The target, a DUF2591 domain-containing protein from Xenorhabdus: MKLKTSELTGQALDWAVAKSIGLPAIVTPFGNLIIKGMEDYTPSTDWAQCGQLIDTYLIELNNHVTSENEVEHWATCMDEYIYGSTALEAACRIVVHVKLGDEIEIPDELVEGV

The starting binder, a nanobody of 120 residues: DVQLVESGGGLVQAGGSLGLSCAASGTIFSNSAMGWYRQAPGKQREMVATSYPLGLISYADSAKGRFTISRDNAKNTVYLQMNSLKPEDTAVYYCNYYYAVNPYEEEEYWGQGTQVTVSS

This is the structural model for those sequences.
Amino acid sequence: MKLKTSELTGQALDWAVAKSIGLPAIVTPFGNLIIKGMEDYTPSTDWAQCGQLIDTYLIELNNHVTSENEVEHWATCMDEYIYGSTALEAACRIVVHVKLGDEIEIPDELVEGV
Amino acid sequence: DVQLVESGGGLVQAGGSLGLSCAASGTIFSNSAMGWYRQAPGKQREMVATSYPLGLISYADSAKGRFTISRDNAKNTVYLQMNSLKPEDTAVYYCNYYYAVNPYEEEEYWGQGTQVTVSS
Repeated sequence: MKLKTSELTGQALDWAVAKSIGLPAIVTPFGNLIIKGMEDYTPSTDWAQCGQLIDTYLIELNNHVTSENEVEHWATCMDEYIYGSTALEAACRIVVHVKLGDEIEIPDELVEGV
Repeated sequence: DVQLVESGGGLVQAGGSLGLSCAASGTIFSNSAMGWYRQAPGKQREMVATSYPLGLISYADSAKGRFTISRDNAKNTVYLQMNSLKPEDTAVYYCNYYYAVNPYEEEEYWGQGTQVTVSS
């Protein structure tokens, strides 16, 4: 399924990050993401895993409180930017954006099941 | 497109040390995963240590604290320093190379293996 990078969440986003950096990602028939020889890879929710991305790609993390008291998050890399619902989601999305572009083909197992 | 040549295997006494190396040749990328797997007689091949892109490293529980993987991208070579060797470390050790060509296409290569024998 082709999805916009700005709309990636959860395991689909984690998969796209793994592919962006060349990890040996395996998708099970039940939609589980596995990295061969590694424990769980969830940079979209794990600060330690995302921290290596931030450091490697020199990602800037930004936020703003809206007039509705909501927090907006965005990440910047190589003069590109992308929003996320969290700082980690924004950081992961900007990695995918700069490495793979605005759209990516996601394995149906990671998006089907709804 | 990738050939892997392991060296450094042999016979060693329990408690001893041994260093393995694996030289990769052909079309080699620094953003690849390279690592070591082993297979003992009657057992399935298992991961021992892997060096991933971005400096990520994983060890099997049996290797933690005794084995150290390192990588020299200038030489396209991965090393496994094995210390405090035990008879149960006896196996054929295989070098593995993994590269994601794009998000949907992957390449994986294996060396022919090097025998490590730890005598008690």

The site lay around two target loops, Gly22 to Ala25 and Ile35 to Met38, with neighbouring helices and strands. The binder's CDR2 met both loops, while its CDR3 reached target Trp15, Lys19 and Lys36. Residues are numbered sequentially along each chain, not by an antibody scheme. All structures and binding outcomes here were computed, not measured.

## Mutant 1: positions 53 and 104

With Pro53 to Arg and Tyr104 to Arg, predicted binding deteriorated sharply relative to the starting design. Pro53 had rested against target Leu23, and Tyr104 against target Trp15 and Glu105. Long, charged side chains may have suited these partly nonpolar contacts poorly, but the mutant could not be placed reliably.

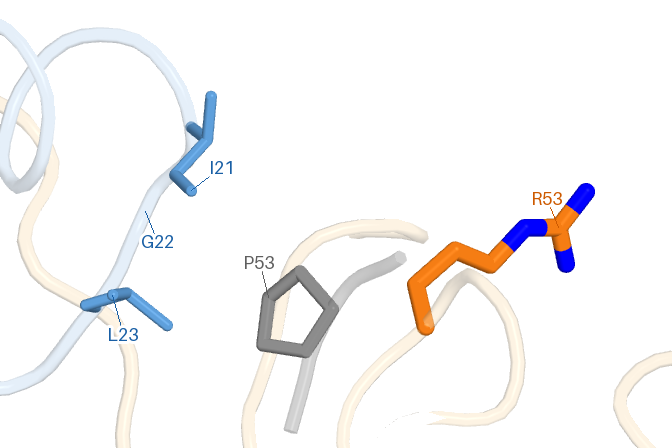
Pro53 to Arg, overlaid on the earlier pose, with the old side chain gray, the new one orange and target Ile21, Gly22 and Leu23 blue. Only one of the repeated predictions is pictured each time, with dashes for its possible hydrogen bonds; the text follows the consensus of the predictions, so the two can differ.

## Mutant 2: positions 34 and 103

As for Met34 to Ala with Pro103 to Asp, predicted binding improved greatly, and the pose shifted. Pro103 had touched target Lys19 and Leu100. Asp103 formed a salt bridge with that lysine, lay against target Trp15 and Pro107, and made a backbone-to-backbone hydrogen bond with target Val27. The binder's Leu54 also gained a backbone hydrogen bond to target Gln52.

Position 34 made no lasting contact in either form, but an indirect effect was possible, so the credit could not be divided. Both mutations were carried forward in the best design so far.

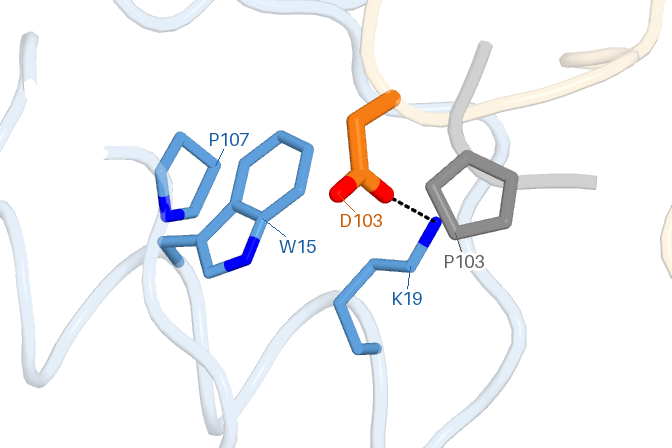
Pro103 to Asp beside target Trp15, Lys19 and Pro107, with the old binder overlaid on the new pose.

## Mutant 3: positions 52, 99 and 106

The mutant combining Tyr52 to Glu, Tyr99 to Arg and Glu106 to Pro was predicted to bind much less strongly than the best design so far. Tyr52 had nestled among target Leu23, Ile35 and Met38, hydrogen bonding to the backbone from Lys36 to Met38. Glu52 kept only the methionine contact, while positions 99 and 106 kept their partners. Replacing a ring with a charge in this greasy pocket was the likeliest cost.

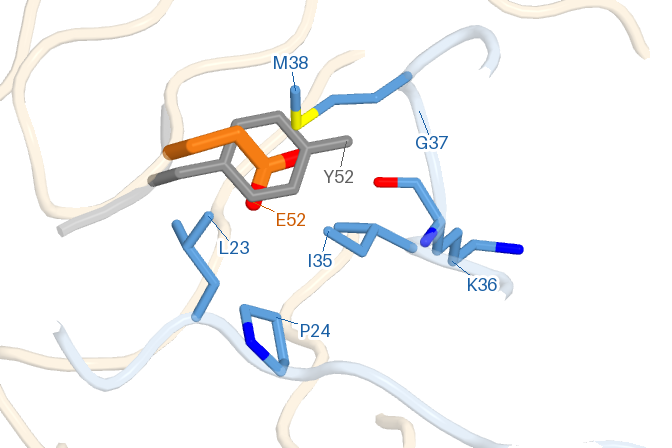
Tyr52 to Glu among target Leu23, Pro24 and Ile35 to Met38.

## Mutant 4: positions 56, 58 and 104

Together, Leu56 to Ile, Ser58 to Tyr and Tyr104 to Glu pushed predicted binding far downward. Ile56 only brushed target Leu23 and Gln52, where leucine had fitted closely. Tyr58 reached target Met38 and Gln49 but gave up serine's hydrogen bond to the Gly37 backbone. Tyr104 had lain against target Val27 and hydrogen bonded to Glu109; Glu104 instead brought a like charge near that acid. Any of these could have contributed.

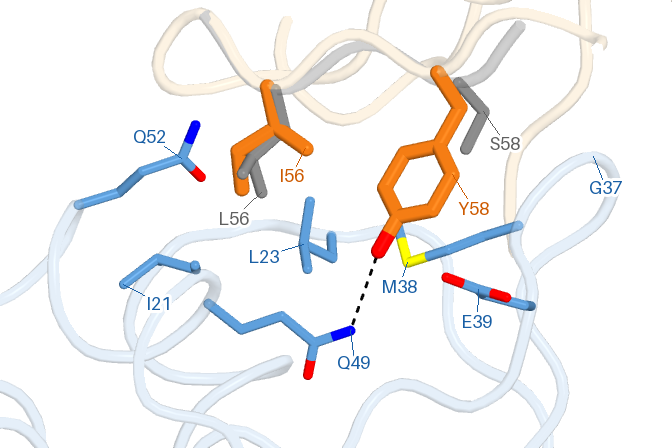
Leu56 to Ile and Ser58 to Tyr near target Leu23, Gly37, Met38, Gln49 and Gln52.

## Mutant 5: positions 33 and 104

Ala33 to Thr and Tyr104 to His gave a binder predicted to be weaker than the best design so far. Position 33 still grazed target Pro24, and histidine preserved tyrosine's contacts with target Val27 and Glu109. Elsewhere, the binder's Leu54 lost its hydrogen bond to target Gln52, and Asp103 drew away from target Trp15. The cost may therefore have been indirect.

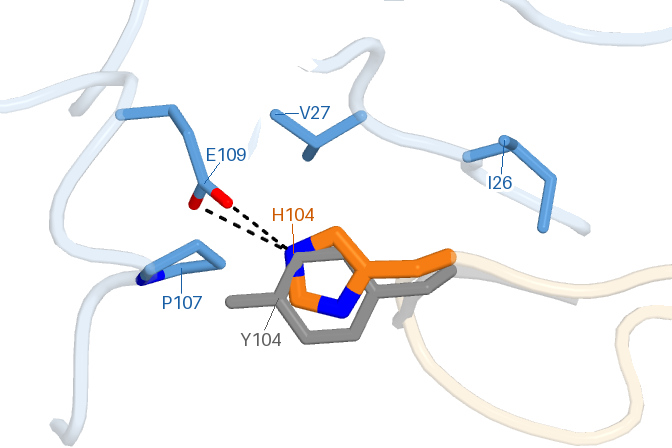
Tyr104 to His beside target Ile26, Val27, Pro107 and Glu109.

## Mutant 6: positions 54, 58 and 103

With Leu54 to Ala, Ser58 to Ala and Asp103 to Leu, predicted binding deteriorated markedly. Ala54 still touched target Ile21 but lost Tyr57 and the bond to Gln52. Ala58 had no hydroxyl to offer target Gly37. Leu103 kept the backbone bond to target Val27 but could form no salt bridge with Lys19. Each mutation removed an interaction, so none could be singled out.

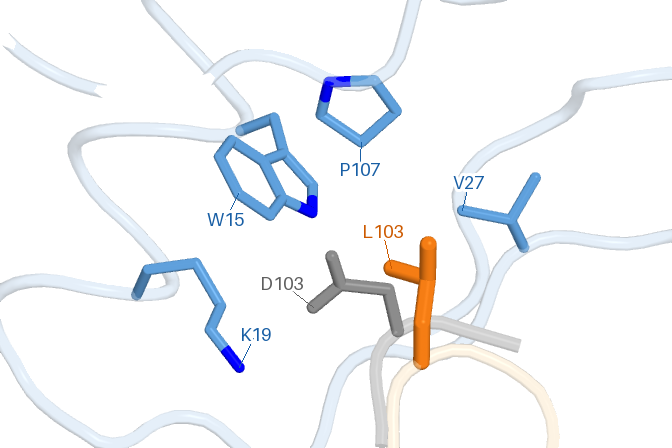
Asp103 to Leu beside target Trp15, Lys19, Val27 and Pro107.

## Mutant 7: positions 52 and 100

In the case of Tyr52 to Val and Ala100 to Ile, predicted binding suffered badly, and no dependable pose emerged. Valine was probably too short to span the pocket between target Leu23 and Met38 as tyrosine had. Isoleucine may also have crowded target Pro24, against which alanine had fitted.

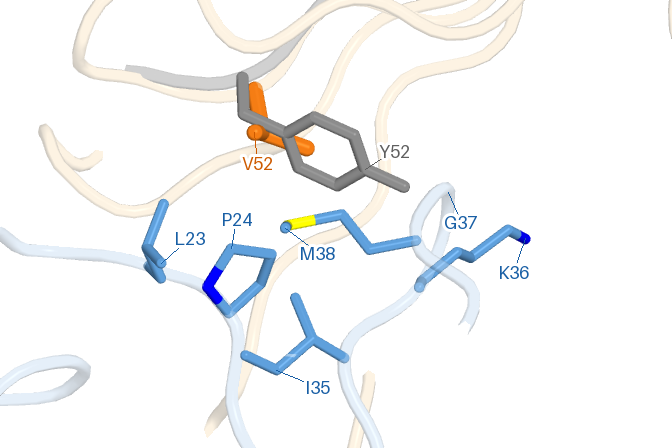
Tyr52 to Val among target Leu23, Pro24 and Ile35 to Met38.

## Mutant 8: positions 31 and 103

The mutant carrying Asn31 to Phe and Asp103 to Gln was expected to bind far less strongly than the best design so far. Phe31 merely skimmed target Gly22, where asparagine had sat closely. Gln103 lost the salt bridge to target Lys19 and the contacts with Trp15, Val27 and Pro107, and the binder's Tyr104 also left Val27. This part of CDR3 appeared to have slipped from its seat.

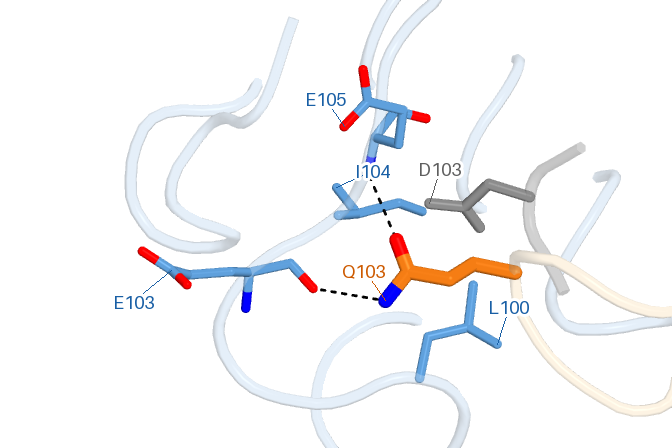
Asp103 to Gln near target Leu100, Glu103, Ile104 and Glu105, with the old binder overlaid on the new pose.

## Mutant 9: positions 52 and 103

Tyr52 to Phe and Asp103 to Pro left predicted binding about where it was. Phe52 lost the hydroxyl's hydrogen bonds but filled the same pocket and added contact with target Pro24. Pro103 lacked the salt bridge, yet kept target Trp15, Pro107 and the backbone bond to Val27. Unless the mutations offset each other, the ring at 52 and the seating of 103 mattered more than their polar groups. Neither mutation was kept.

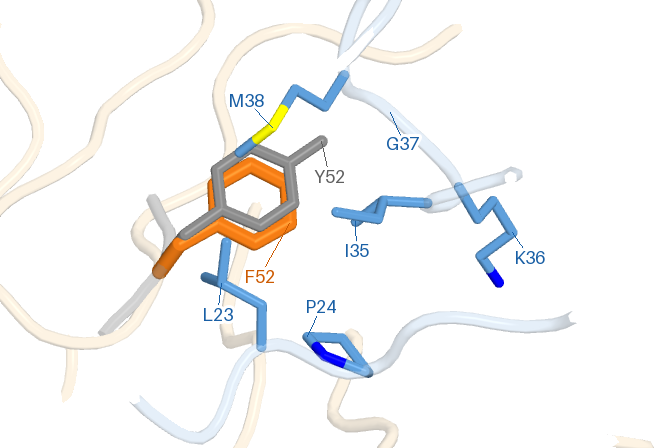
Tyr52 to Phe among target Leu23, Pro24 and Ile35 to Met38.

## Mutant 10: positions 52 and 98

Tyr52 to Arg and Tyr98 to Glu produced a binder predicted to be much weaker than the best design so far, with an uncertain pose. Tyr52 had filled the hydrophobic pocket, and Tyr98 had leaned on target Pro24 and Lys36. Charges were probably poor substitutes for these rings, even though glutamate could in principle have paired with the lysine.

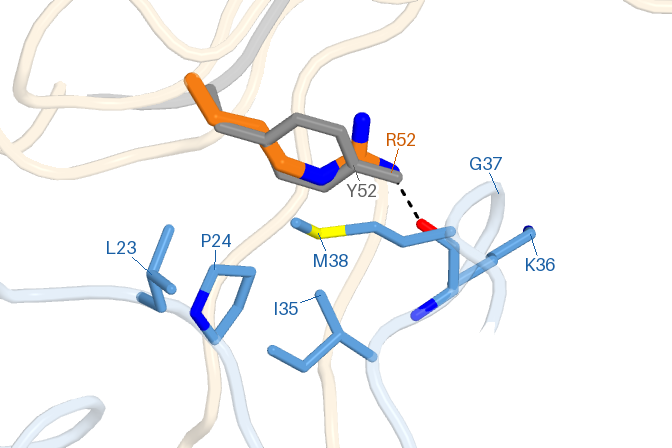
Tyr52 to Arg among target Leu23, Pro24 and Ile35 to Met38.

## Mutant 11: positions 52 and 53

With Tyr52 to Phe and Pro53 to Gln, predicted binding remained essentially unchanged. Phenylalanine again occupied the pocket without tyrosine's hydrogen bonds. Gln53 kept proline's contact with target Gly22 and added a hydrogen bond to its backbone, while the binder's Leu54 lost its bond to target Gln52. Gains and losses may have balanced, and the mutations were set aside.

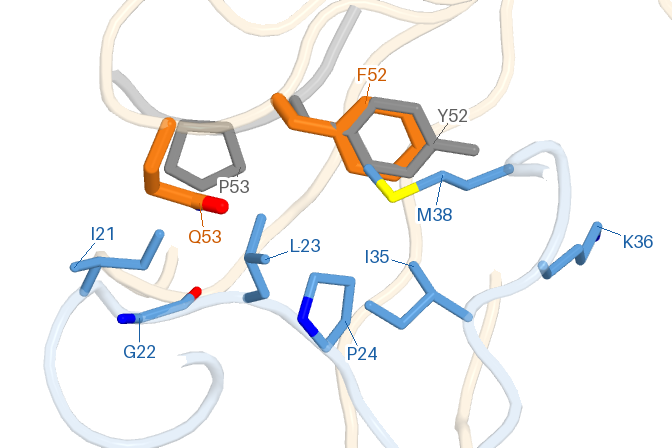
Tyr52 to Phe and Pro53 to Gln near target Gly22, Leu23, Ile35 and Met38.

## Mutant 12: positions 33 and 55

As for Ala33 to Trp with Gly55 to Tyr, predicted binding suffered severely, and the binder found no reliable placement. Ala33 had just reached target Pro24, and Gly55 target Gln52. Large rings may have lacked room there, and removing glycine may have strained the CDR2 turn.

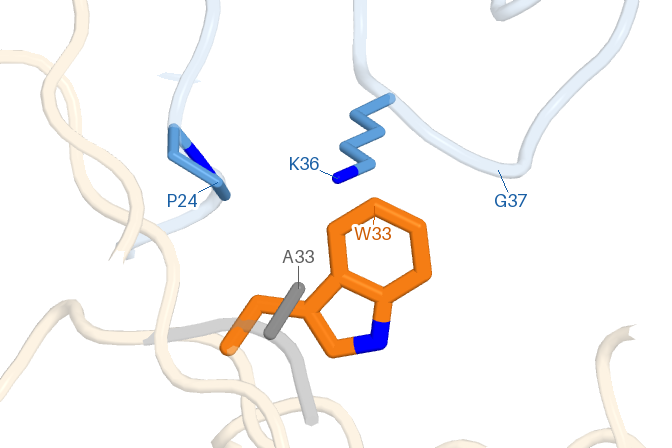
Ala33 to Trp near target Pro24, Lys36 and Gly37.

## Mutant 13: positions 55, 96 and 106

The mutant with Gly55 to Ala, Asn96 to Arg and Glu106 to Arg was predicted to bind far less strongly than the best design so far. Asn96 had lain near target Lys36, and Glu106 against target Ile26. The arginines may have been repelled by that lysine, or the loss of glycine may have mattered; the pose was too uncertain to tell.

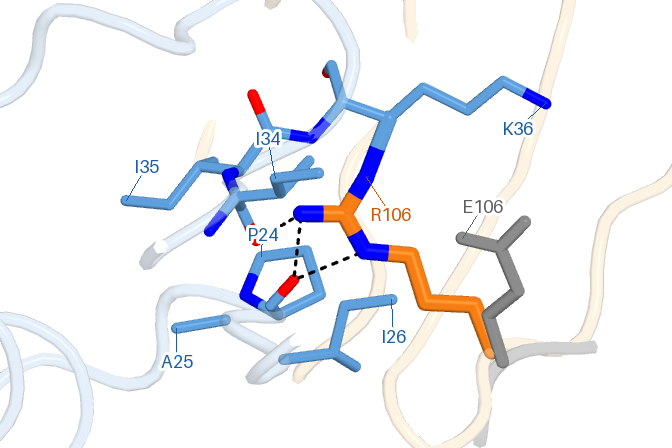
Glu106 to Arg near target Pro24, Ile26 and Lys36.

## Mutant 14: positions 98 and 108

Tyr98 to Ile and Glu108 to Gln moved predicted binding little in either direction. Ile98 kept contact with target Lys36 but lost Pro24, which the binder's Ala33 now met more closely. Gln108 stayed against the lysine without glutamate's salt bridge. Neither the ring nor the charge seemed essential, and the best design so far was retained.

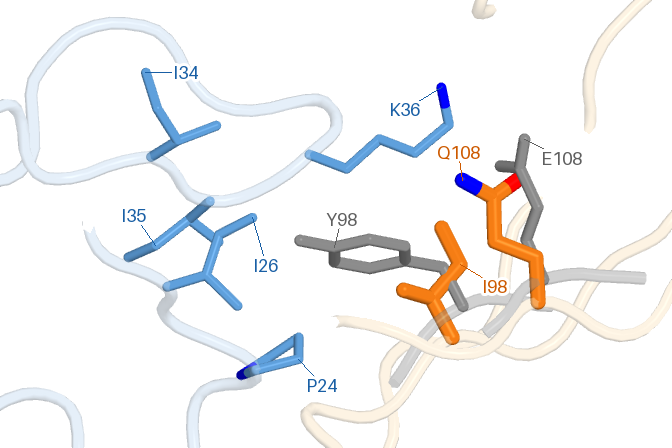
Tyr98 to Ile and Glu108 to Gln near target Pro24, Ile26 and Lys36.

## Mutant 15: positions 31, 55 and 102

Asn31 to Tyr, Gly55 to Tyr and Asn102 to Trp yielded a binder predicted to be far weaker than the best design so far. Asn31 had sat against target Gly22, while Gly55 grazed target Gln52 and Asn102 grazed target Ala25 and Ile26. Aromatic bulk may have prevented this close approach, although no trustworthy pose was available to show it.

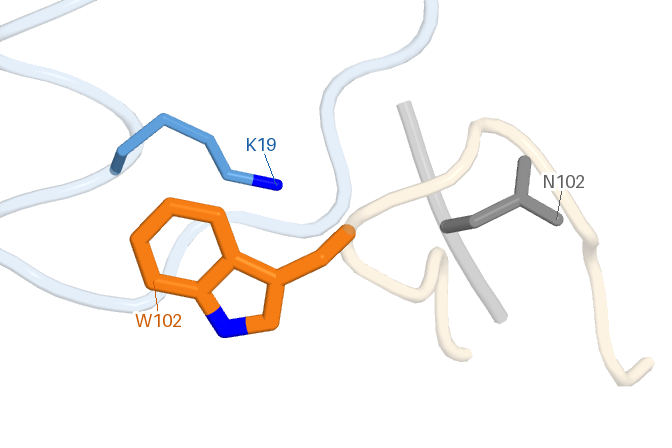
Asn102 to Trp near target Lys19, overlaid on the earlier pose.

## Mutant 16: positions 52 and 104

With Tyr52 to Arg and Tyr104 to Gly, predicted binding deteriorated steeply, and the pose was unresolved. One ring had occupied the pocket by target Leu23, and the other had covered target Val27 and bonded to Glu109. Removing both probably loosened CDR2 and CDR3 together.

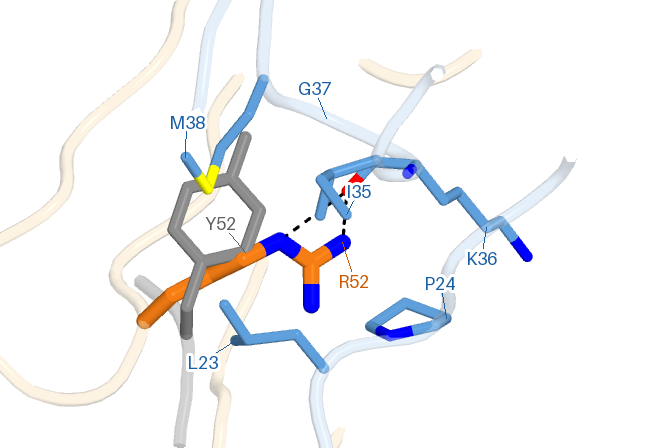
Tyr52 to Arg beside target Leu23, Ile35 and Met38.

## Mutant 17: positions 29, 98 and 99

In the case of Phe29 to Ser, Tyr98 to Val and Tyr99 to Phe, predicted binding improved. Position 29 had no persistent target contact before or after. Val98 kept target Lys36 but lost Pro24, and Phe99 brushed that proline just as tyrosine had. The contacts did not explain the gain. All three mutations were carried into the new best design so far.

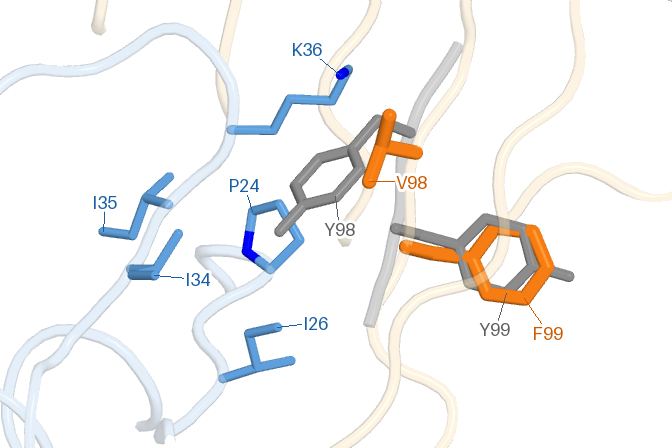
Tyr98 to Val and Tyr99 to Phe near target Pro24, Ile26 and Lys36.

## Mutant 18: positions 31 and 108

The mutant bearing Asn31 to Asp and Glu108 to Gln was predicted to bind about as strongly as the best design so far. Aspartate, similar in size to asparagine, stayed against target Gly22. Gln108 again exchanged the salt bridge with target Lys36 for simple contact, reinforcing the impression that this charge was dispensable. Neither mutation was adopted.

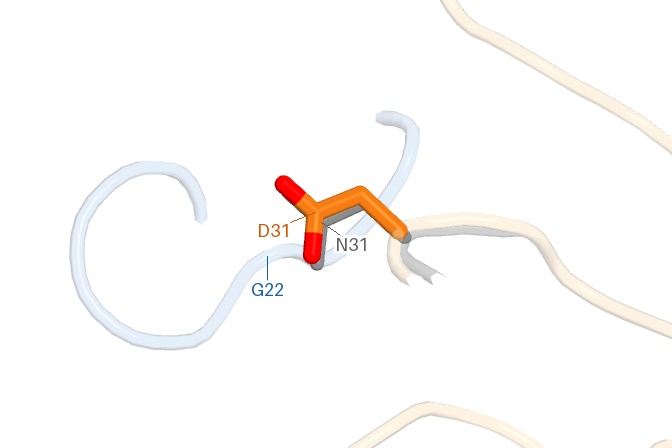
Asn31 to Asp beside target Gly22.

## The resulting design and its target

The best design overall was mutant 17: DVQLVESGGGLVQAGGSLGLSCAASGTISSNSAAGWYRQAPGKQREMVATSYPLGLISYADSAKGRFTISRDNAKNTVYLQMNSLKPEDTAVYYCNYVFAVNDYEEEEYWGQGTQVTVSS

It carried Phe29 to Ser, Met34 to Ala, Tyr98 to Val, Tyr99 to Phe and Pro103 to Asp. It had a confidently modelled interface and was predicted to bind far better than the starting design.

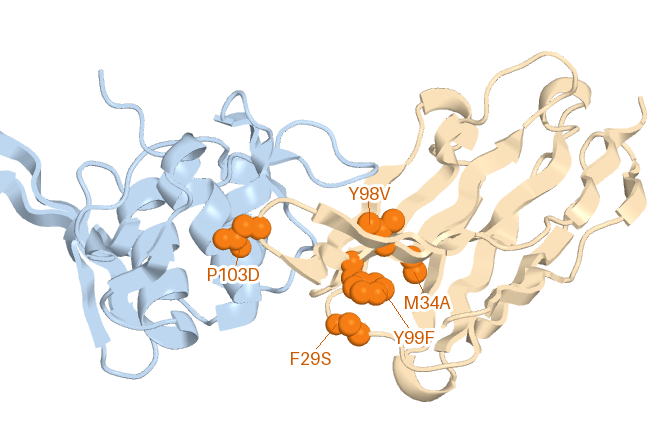
The final complex, with the target pale blue, the binder pale orange and side chains that differ from the start as orange spheres.

Because mutations always came in groups, the preferences at single positions were inferences. In the binder's CDR2, the predictions favored tyrosine or phenylalanine at 52, filling the pocket of target Leu23, Ile35 and Met38. They also favored keeping leucines at 54 and 56, against target Ile21, Tyr57, Leu23 and Gln52, with glycine between them.

In CDR3, they favored aspartate or proline at 103, seated against target Trp15 and Pro107 with its backbone bonded to Val27. Tyrosine suited 104, beside target Val27 and Glu109. A branched nonpolar side chain sufficed at 98, and glutamate or glutamine at 108, both against target Lys36.

The predictions argued against charged or short side chains at binder position 52, large rings at 31, 33, 55 and 102, an acid facing target Glu109, and added positive charge near target Lys36.